# Reworking a minibinder against a bacterial transposase-domain protein

The target is a Transposase IS116/IS110/IS902 C-terminal domain-containing protein from Bacteria.

Target sequence: MPNQMLVEVLITQFKVLLKGIEKLDKAIKSAYKAQQDKKIFDSLPGAGPQLAPRLLVAFGSNRARYNDAAELQKYAGIAPVIERSGQKMWTHWRYSCPTFLRQTFVEWAGFSIRYSFWAKAYYEQQKAKGKPHSSIIRSLAFKWIRIVFRCWKTNTPYDESTYLAALKRRGSPLLKFAINS

Starting binder: DKDKAIEYFEEAAEAVRNSDISPDEQVRIMARLALLAAILFRDDDDIQVYIYRDDDKPNIIITR

The two are predicted to dock like this:
Amino acid sequence: MPNQMLVEVLITQFKVLLKGIEKLDKAIKSAYKAQQDKKIFDSLPGAGPQLAPRLLVAFGSNRARYNDAAELQKYAGIAPVIERSGQKMWTHWRYSCPTFLRQTFVEWAGFSIRYSFWAKAYYEQQKAKGKPHSSIIRSLAFKWIRIVFRCWKTNTPYDESTYLAALKRRGSPLLKFAINS
Amino acid sequence: DKDKAIEYFEEAAEAVRNSDISPDEQVRIMARLALLAAILFRDDDDIQVYIYRDDDKPNIIITR
Repeated sequence: MPNQMLVEVLITQFKVLLKGIEKLDKAIKSAYKAQQDKKIFDSLPGAGPQLAPRLLVAFGSNRARYNDAAELQKYAGIAPVIERSGQKMWTHWRYSCPTFLRQTFVEWAGFSIRYSFWAKAYYEQQKAKGKPHSSIIRSLAFKWIRIVFRCWKTNTPYDESTYLAALKRRGSPLLKFAINS
Repeated sequence: DKDKAIEYFEEAAEAVRNSDISPDEQVRIMARLALLAAILFRDDDDIQVYIYRDDDKPNIIITR
């Protein structure tokens, strides 16, 4: 209710003032802050104020929609990002649809390399194997879907240190890339 | 009321499309409108928010 009134006021004023991007960003931030799931998406490295709201809408609120992360990975149909910027992707967005999910996770996977030690380590490991950039990003997006799905299903924020502990426990080769990176 | 909110979003989209704003800037505005609608209608699985290309300009559809 308060969110709908905020939207009504902003949209009415928007017809008068086409300098609305800043007001829309503030409205998006306010609407996002009101969402019960926001702690999950705030915790994701590299998502930031641009991608966290997109990730939140990509999952929706219905926890029964997917039985497991594999269903979500298959539904998203993550392919390498071989198209240019989001202009082509905005053509046929339906929020909570396969295309929107795929674009959101691929974009976030690209940013996550700078903000997550294991994502950077994974990227460097795959690059050392000769994998092309777009293939690595697609694979990273699939891994992120599994991680975020678990956070979403359990209503638990992402914790990067937990992943590091698991790597140490398994003696993973990824530790060499994570430490040097 | 969700139906009234949908009307406001559609009116805003129409205003953007009829403006002198370039198509690239229209995309920036429309993407924000669509995202805001998707957040506000998140709890209603029957409501779908689309952005599509129409005459080289963006437009939105919010529908059940």

Every structure and every effect on binding described here is computed by a prediction model, not measured in a laboratory.

## D1E, L36M, R42K, Y52V

Claim: the variant with D to E at position 1, L to M at position 36, R to K at position 42 and Y to V at position 52 is a better binder than the baseline, here the starting design. Agree or disagree?

Disagree; it is predicted to bind worse, and the baseline stays. In the loop after helix 2, R42 pairs its charge with the target's D37 and hydrogen-bonds to the backbone of L56 and G60. K42 keeps only the contact with L56 and gains a hydrogen bond to Q35. M36 still sits against the target's A27 and I28, while E1 loses a backbone hydrogen bond to Q4. With four changes together, the contacts don't single out a culprit.

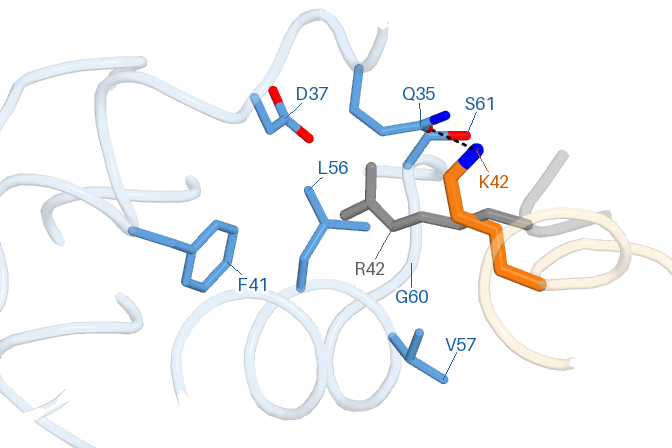
R to K at position 42 near the target's Q35, D37, L56 and G60, with the old side chain gray, the new one orange and the target blue. Here and below, any dashes link polar atoms that lie close in one sampled model; the text follows the consensus of the predictions, so the two can differ.

## Y8F, E11D, L35F, A38Q

If Y to F at position 8, E to D at position 11, L to F at position 35 and A to Q at position 38 were made, would binding to the target suffer?

Yes, binding is predicted to suffer badly, so nothing carries forward. In the baseline, L35 on helix 2 nestles among the target's I28, P53, R54 and V57, with A38 also against V57. On helix 1, Y8 touches E8 and I11, and E11 forms a salt bridge with K15. The model can't place the variant reliably, so its new contacts are unknown. F35 may be too bulky for its site, though the other edits could share the blame.

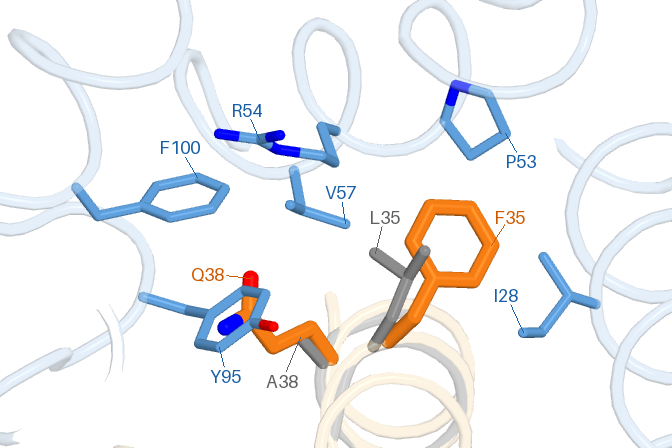
L to F at position 35 and A to Q at position 38, laid onto the earlier pose near the target's I28, P53, R54 and V57.

## K4E, V16A, L35E

Does combining K to E at position 4, V to A at position 16 and L to E at position 35 bring about stronger binding than that of the baseline?

No, predicted binding weakens greatly, and the baseline is unchanged. On helix 1, K4 only grazes the target's E8, while V16 rests against F14. L35 has the greasy helix 2 site beside I28, P53 and V57. No dependable placement emerges for the variant. A charged E35 probably suits those nonpolar neighbors poorly, but the trial doesn't isolate it.

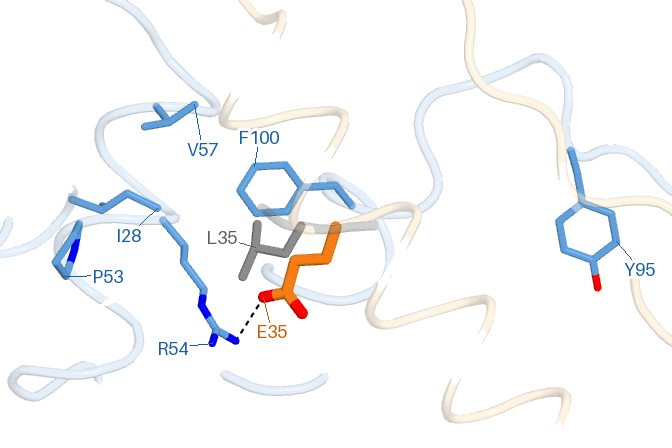
L to E at position 35 near the target's I28, P53, R54 and V57.

## I29V, Y50E, I51D, Y52F

Does making I to V at position 29, Y to E at position 50, I to D at position 51 and Y to F at position 52 cost us anything in binding to the target?

No cost; predicted binding holds about level, and the baseline is kept. On helix 2, I29 sits against the target's F14 and I21; the smaller V29 makes only light contact with L17, I21 and L24. On strand 1, E50 gains a salt bridge with R94, D51 a backbone hydrogen bond with W93, and F52 a contact with H92. Helix 1 loses several contacts, so gains and losses may roughly cancel.

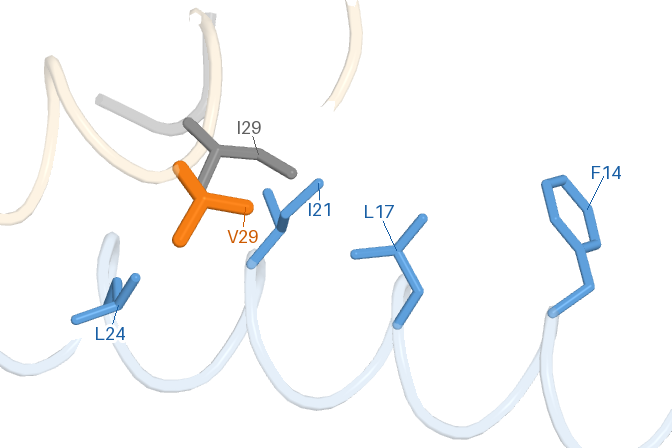
I to V at position 29 near the target's F14, L17, I21 and L24.

## A15Q, D24L, L35Y

Claim: the variant with A to Q at position 15, D to L at position 24 and L to Y at position 35 is a better binder than the baseline. Agree or disagree?

Disagree; it is predicted to bind far worse, and the baseline stands. A15 on helix 1 only brushes the target's K15, and D24 on helix 2 has no steady contact. L35, by contrast, is well buried against I28, P53, R54 and V57. The variant has no trustworthy modelled position. The larger, more polar Y35 may fit this site badly, although three changes arrive together.

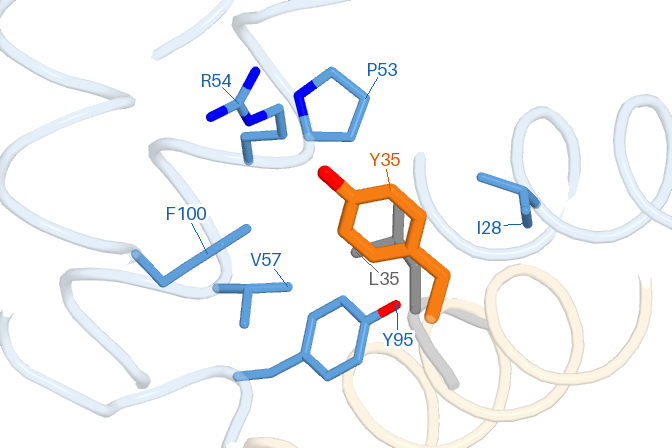
L to Y at position 35 near the target's I28, P53, R54 and V57.

## A34Q

If A to Q at position 34 were made, would binding to the target suffer?

No, binding is predicted to hold steady, and the baseline remains. Neither A34 nor Q34, on helix 2, keeps a steady target contact. The pose still shifts: the binder's L40 meets the target's A31 and R42 hydrogen-bonds to Q35, while Y8, F9 and A12 on helix 1 lose their contacts. A polar side chain seems tolerable where it isn't pressed against the target.

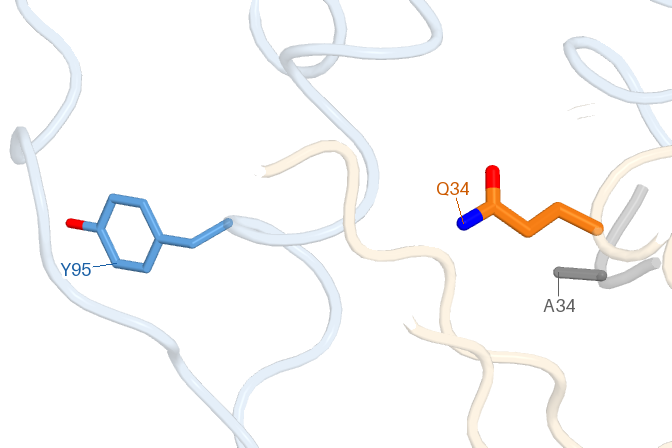
A to Q at position 34, with the target's Y95 nearby.

## A12H, A34D, L35F

Does combining A to H at position 12, A to D at position 34 and L to F at position 35 bring about stronger binding than that of the baseline?

No, binding is predicted to weaken greatly; the baseline doesn't change. A12 on helix 1 sits against the target's I11, A34 has no steady contact, and L35 lies among I28, P53, R54 and V57. The model offers no reliable pose with the new residues. F35's extra bulk is again a plausible problem, but H12 and D34 can't be cleared.

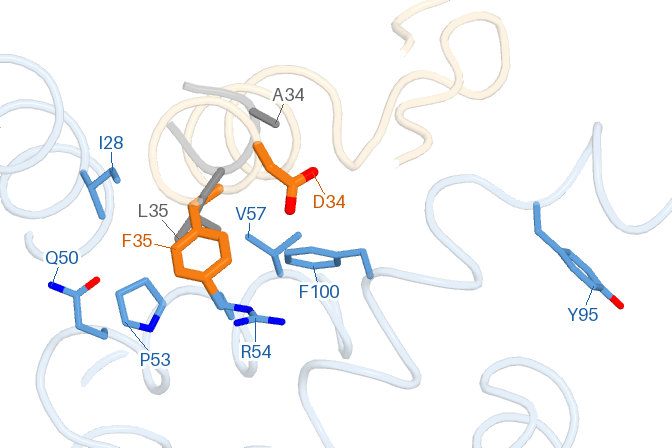
L to F at position 35 and A to D at position 34 near the target's I28, P53, R54 and V57.

## Y8N, L35M, L40T, D45H

Does making Y to N at position 8, L to M at position 35, L to T at position 40 and D to H at position 45 cost us anything in binding to the target?

Yes, binding is predicted to be lost, and the baseline holds its place. Besides L35's helix 2 site, the edits affect Y8 against the target's E8 and I11, L40 against N3 and V7, and D45, which hydrogen-bonds to N62 from the loop. The variant's placement is uncertain. T40 is smaller and more polar than L40, which may weaken a greasy contact, but no single edit can be blamed.

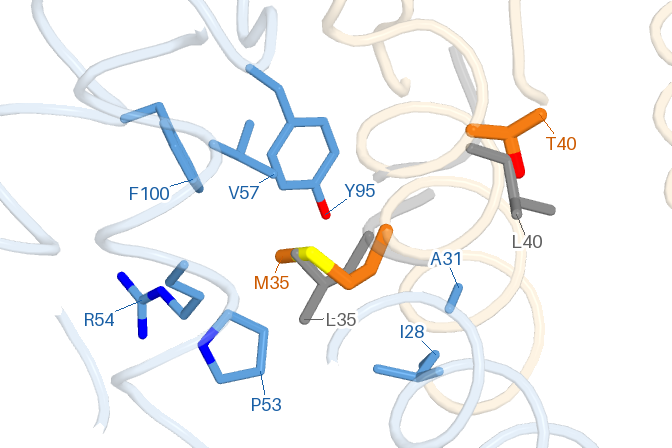
L to M at position 35 and L to T at position 40 near the target's I28, A31, P53 and V57.

## E25Q, R28M, I39L, D43N

Claim: the variant with E to Q at position 25, R to M at position 28, I to L at position 39 and D to N at position 43 is a better binder than the baseline. Agree or disagree?

Agree, it is predicted to bind better, and all four substitutions enter the new baseline. On helix 2, L39 keeps I39's contacts with the target's A31, Q35 and V57, adds I28, and gains a backbone hydrogen bond to Q35. Q25 now meets L17, and M28 stays against I21. In the loop, N43 makes only light contact with S61, where D43 had a hydrogen bond. The uncharged M28 may suit I21 better than R28, but the gain belongs to the set.

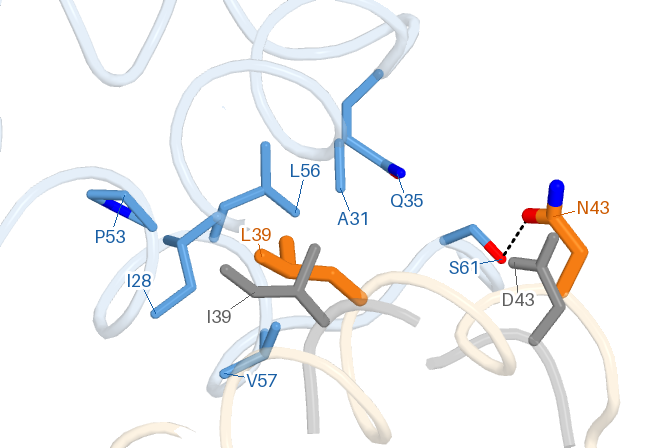
I to L at position 39 and D to N at position 43 near the target's I28, A31, Q35, V57 and S61.

## I21F

If I to F at position 21 were made, would binding to the target suffer?

No, binding is predicted to improve, and F21 joins the baseline. Position 21 lies in the loop before helix 2. I21 only skims the target's L17, whereas F21 rests firmly against it. Elsewhere, the binder's L33 gains contact with L24, and R42 hydrogen-bonds to the backbone of L56. Because this is the only edit, the gain is its own; the larger nonpolar ring probably covers L17 better.

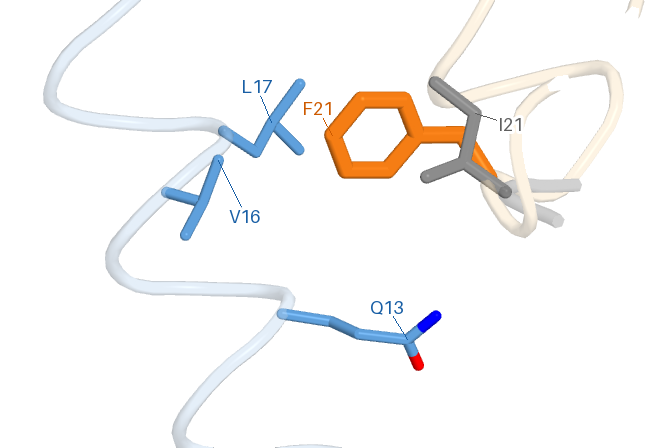
I to F at position 21 near the target's Q13, V16 and L17.

## R42I, I47V, Q48G

Does combining R to I at position 42, I to V at position 47 and Q to G at position 48 bring about stronger binding than that of the baseline?

Yes, stronger binding is predicted, and all three changes become part of the baseline. In the loop, R42 has a salt bridge with the target's D37 and several hydrogen bonds, but also lies near the like-charged R63. I42 gives up the salt bridge, settles against L56, V57 and G60, and keeps a backbone hydrogen bond to S61. V47 and G48 have no steady contact. A greasy side chain may suit L56 and V57 better, though the edits aren't separated.

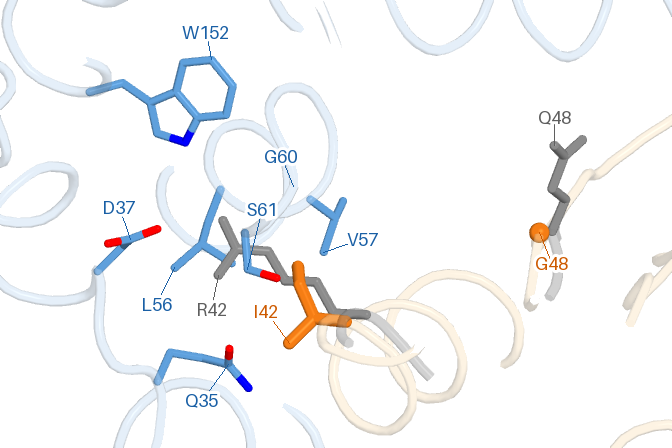
R to I at position 42 and Q to G at position 48 near the target's Q35, D37, L56, V57 and S61.

## R32L

Does making R to L at position 32 cost us anything in binding to the target?

Yes, a large loss of binding is predicted, so R32 stays in the baseline. On helix 2, R32 lies against the target's I21, L24 and I28 while forming a salt bridge with D25. L32 keeps the three greasy contacts but has no charge to offer D25. D45's hydrogen bond to N62 also disappears. As a lone edit, this points to R32 itself, and the lost charge pairing is the likeliest reason.

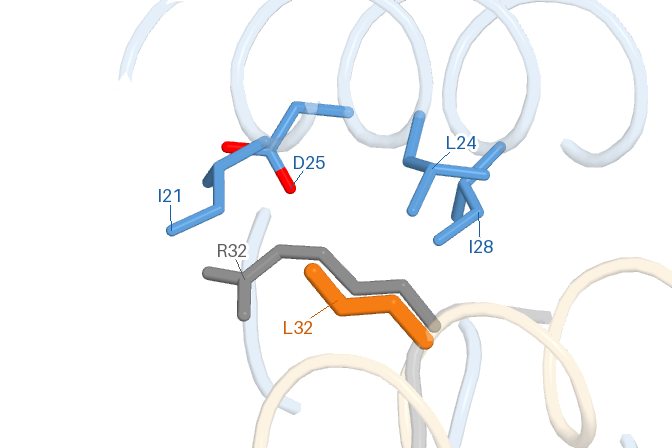
R to L at position 32 near the target's I21, L24, D25 and I28.

## L35S, L36M, I51E

Claim: the variant with L to S at position 35, L to M at position 36 and I to E at position 51 is a better binder than the baseline. Agree or disagree?

Disagree; it is predicted to bind far worse, and the baseline is retained. S35 has only faint contact with the target's I28, R54, V57 and F100, having lost P53. M36 keeps A27 and I28 and adds A31. On strand 1, E51 meets F100 but lacks I51's backbone hydrogen bond to S96. The small, polar S35 probably leaves its greasy site underfilled, though E51 may contribute.

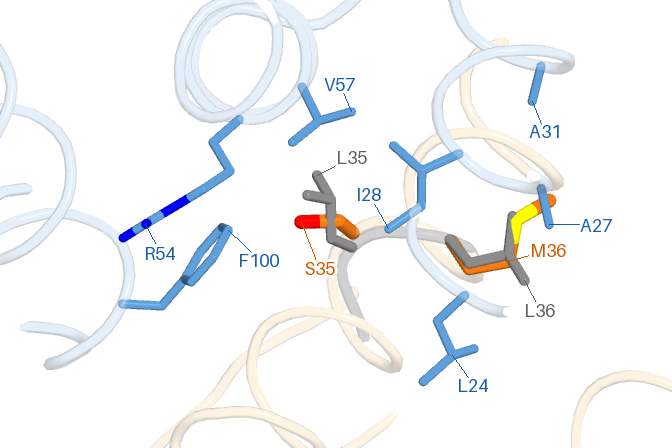
L to S at position 35 and L to M at position 36 near the target's A27, I28, A31, R54 and V57.

## I29K

If I to K at position 29 were made, would binding to the target suffer?

Yes, binding is predicted to suffer, and the baseline keeps I29. This helix 2 residue sits against the target's L17. K29 instead touches L24 and hydrogen-bonds to the backbone of L18. The pose shifts, costing F21 and Q25 their contacts with L17, and M28 its contact with I21. No other edit is involved, so the loss traces to this one; a charged side chain is probably a poor match for these greasy surroundings.

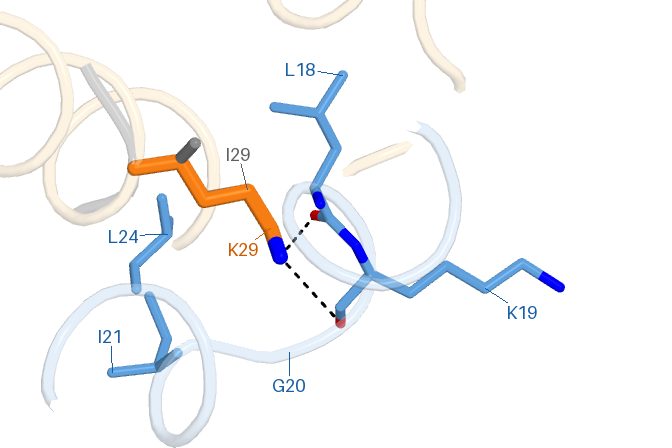
I to K at position 29, with the old binder laid onto the new pose, near the target's L18, I21 and L24.

## L39Y, Y50W, I61V

Does combining L to Y at position 39, Y to W at position 50 and I to V at position 61 bring about stronger binding than that of the baseline?

No, binding is predicted to weaken greatly, and the baseline is untouched. On helix 2, Y39 gains contacts with the target's P53 and L56 and a hydrogen bond to the backbone of P53, but loses I28 and the backbone hydrogen bond to Q35. W50, on strand 1, trades C97 for P98; position 61 has no steady contact either way. I42 also loses L56 and V57. Y39's bulk may disturb the fit, but the bundle leaves that open.

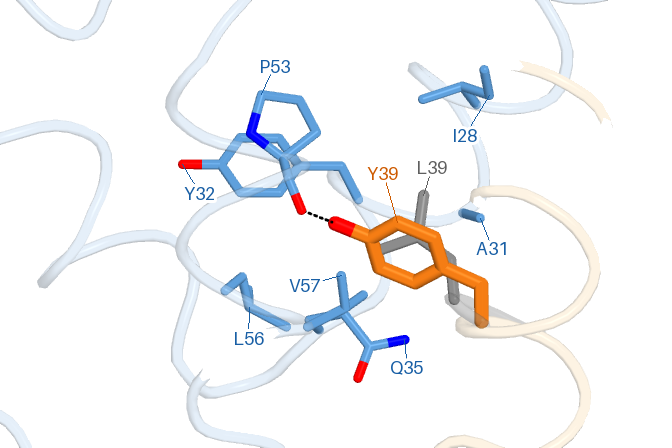
L to Y at position 39 near the target's I28, Y32, Q35, P53 and V57.

## F21I, L39I, I42R, N43D

Does making F to I at position 21, L to I at position 39, I to R at position 42 and N to D at position 43 cost us anything in binding to the target?

Yes, a large predicted loss, and the baseline stays put. I21 merely grazes the target's L17. I39 loses I28, Y32 and the backbone hydrogen bond to Q35. R42 regains its salt bridge with D37 and hydrogen bonds to the backbone of L56 and G60, and D43 keeps its hydrogen bond to S61. Those polar gains evidently don't rescue the set; weaker greasy contact at 21 and 39 may be part of the reason.

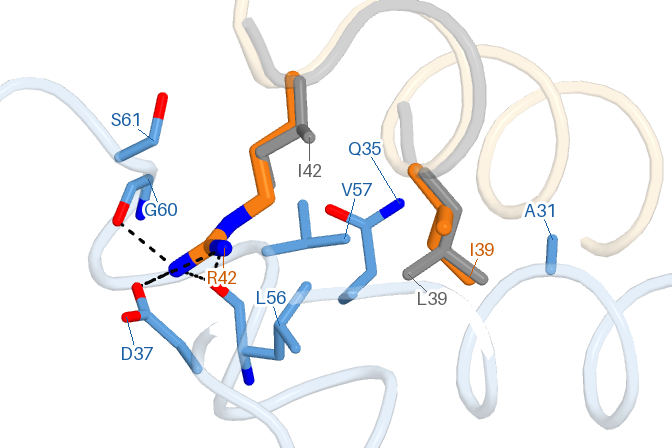
I to R at position 42 and L to I at position 39 near the target's A31, Q35, D37, L56 and V57.

## F21L, L35A, L36F, R53A

Claim: the variant with F to L at position 21, L to A at position 35, L to F at position 36 and R to A at position 53 is a better binder than the baseline. Agree or disagree?

Disagree; it is predicted to bind far worse, leaving the baseline as it was. L21 still rests against the target's L17, and F36 adds A31 to A27 and I28. A35, however, keeps only slight contact with I28, R54 and V57, and loses P53. On strand 1, position 53 just brushes S96 before and after. A35 is probably too small to fill its site, though the other changes may matter.

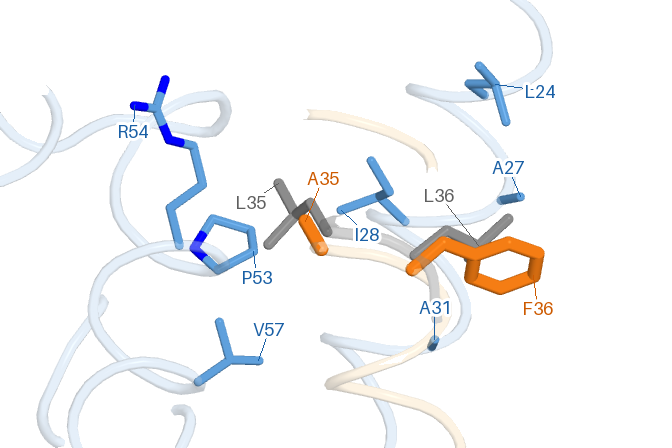
L to F at position 36 and L to A at position 35 near the target's A27, I28, A31, P53 and V57.

## R32K, I42K, I51V, R53E

If R to K at position 32, I to K at position 42, I to V at position 51 and R to E at position 53 were made, would binding to the target suffer?

Yes, binding is predicted to suffer severely, and the baseline is not replaced. It has R32 paired with the target's D25, I42 against L56, V57 and G60, and I51 making a backbone hydrogen bond to S96. The variant can't be positioned with confidence. K42 would put a charge beside greasy L56 and V57, a plausible difficulty, but the effect of K32 remains unresolved.

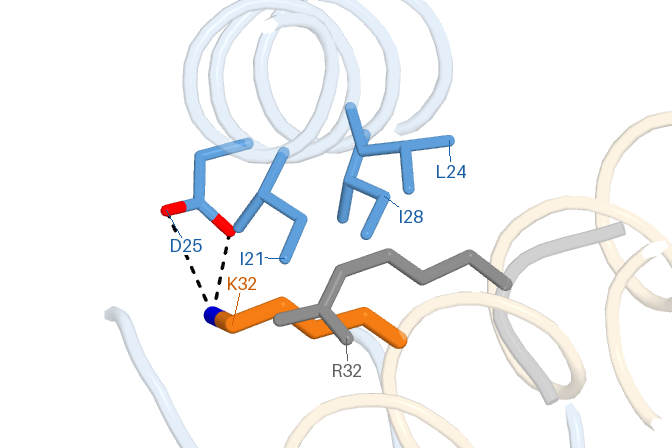
R to K at position 32 near the target's I21, L24, D25 and I28.

## The best design overall

The best design is the baseline that gained I42, V47 and G48, and it is predicted to bind far better than the start.

Best binder: DKDKAIEYFEEAAEAVRNSDFSPDQQVMIMARLALLAALLFINDDDVGVYIYRDDDKPNIIITR

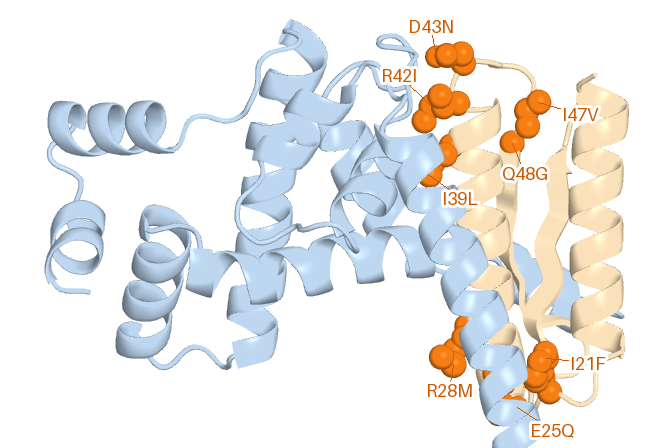
The whole complex, with the target pale blue, the binder pale orange and the side chains that differ from the start shown as orange spheres.

## What this target wants from a binder

The predictions favor a greasy helix 2 with one well-placed positive charge. Position 35 calls for L, set among the target's I28, P53, R54 and V57. Larger, smaller and charged replacements all fare worse there, though always alongside other edits. Position 32 calls for R, which pairs with D25 and rests on nonpolar neighbors; losing that charge is costly on its own.

At position 29, a nonpolar residue is favored: K hurts by itself, while V is tolerated within a set. Position 39 appears to prefer L over I or Y, and position 36 already works with L, but neither preference is isolated.

In the loops, F at position 21 covers L17 and helps by itself. I at position 42 seems to suit L56 and V57 better than R or K, again only in combination. N at position 43 can hydrogen-bond to S61, though its own worth is untested.

What to avoid, as far as the predictions go, is charge against the greasy patches, a poorly filled site at position 35, and trust in contact tallies alone: Y39 and R42 both gain polar contacts in variants that are predicted to bind far worse.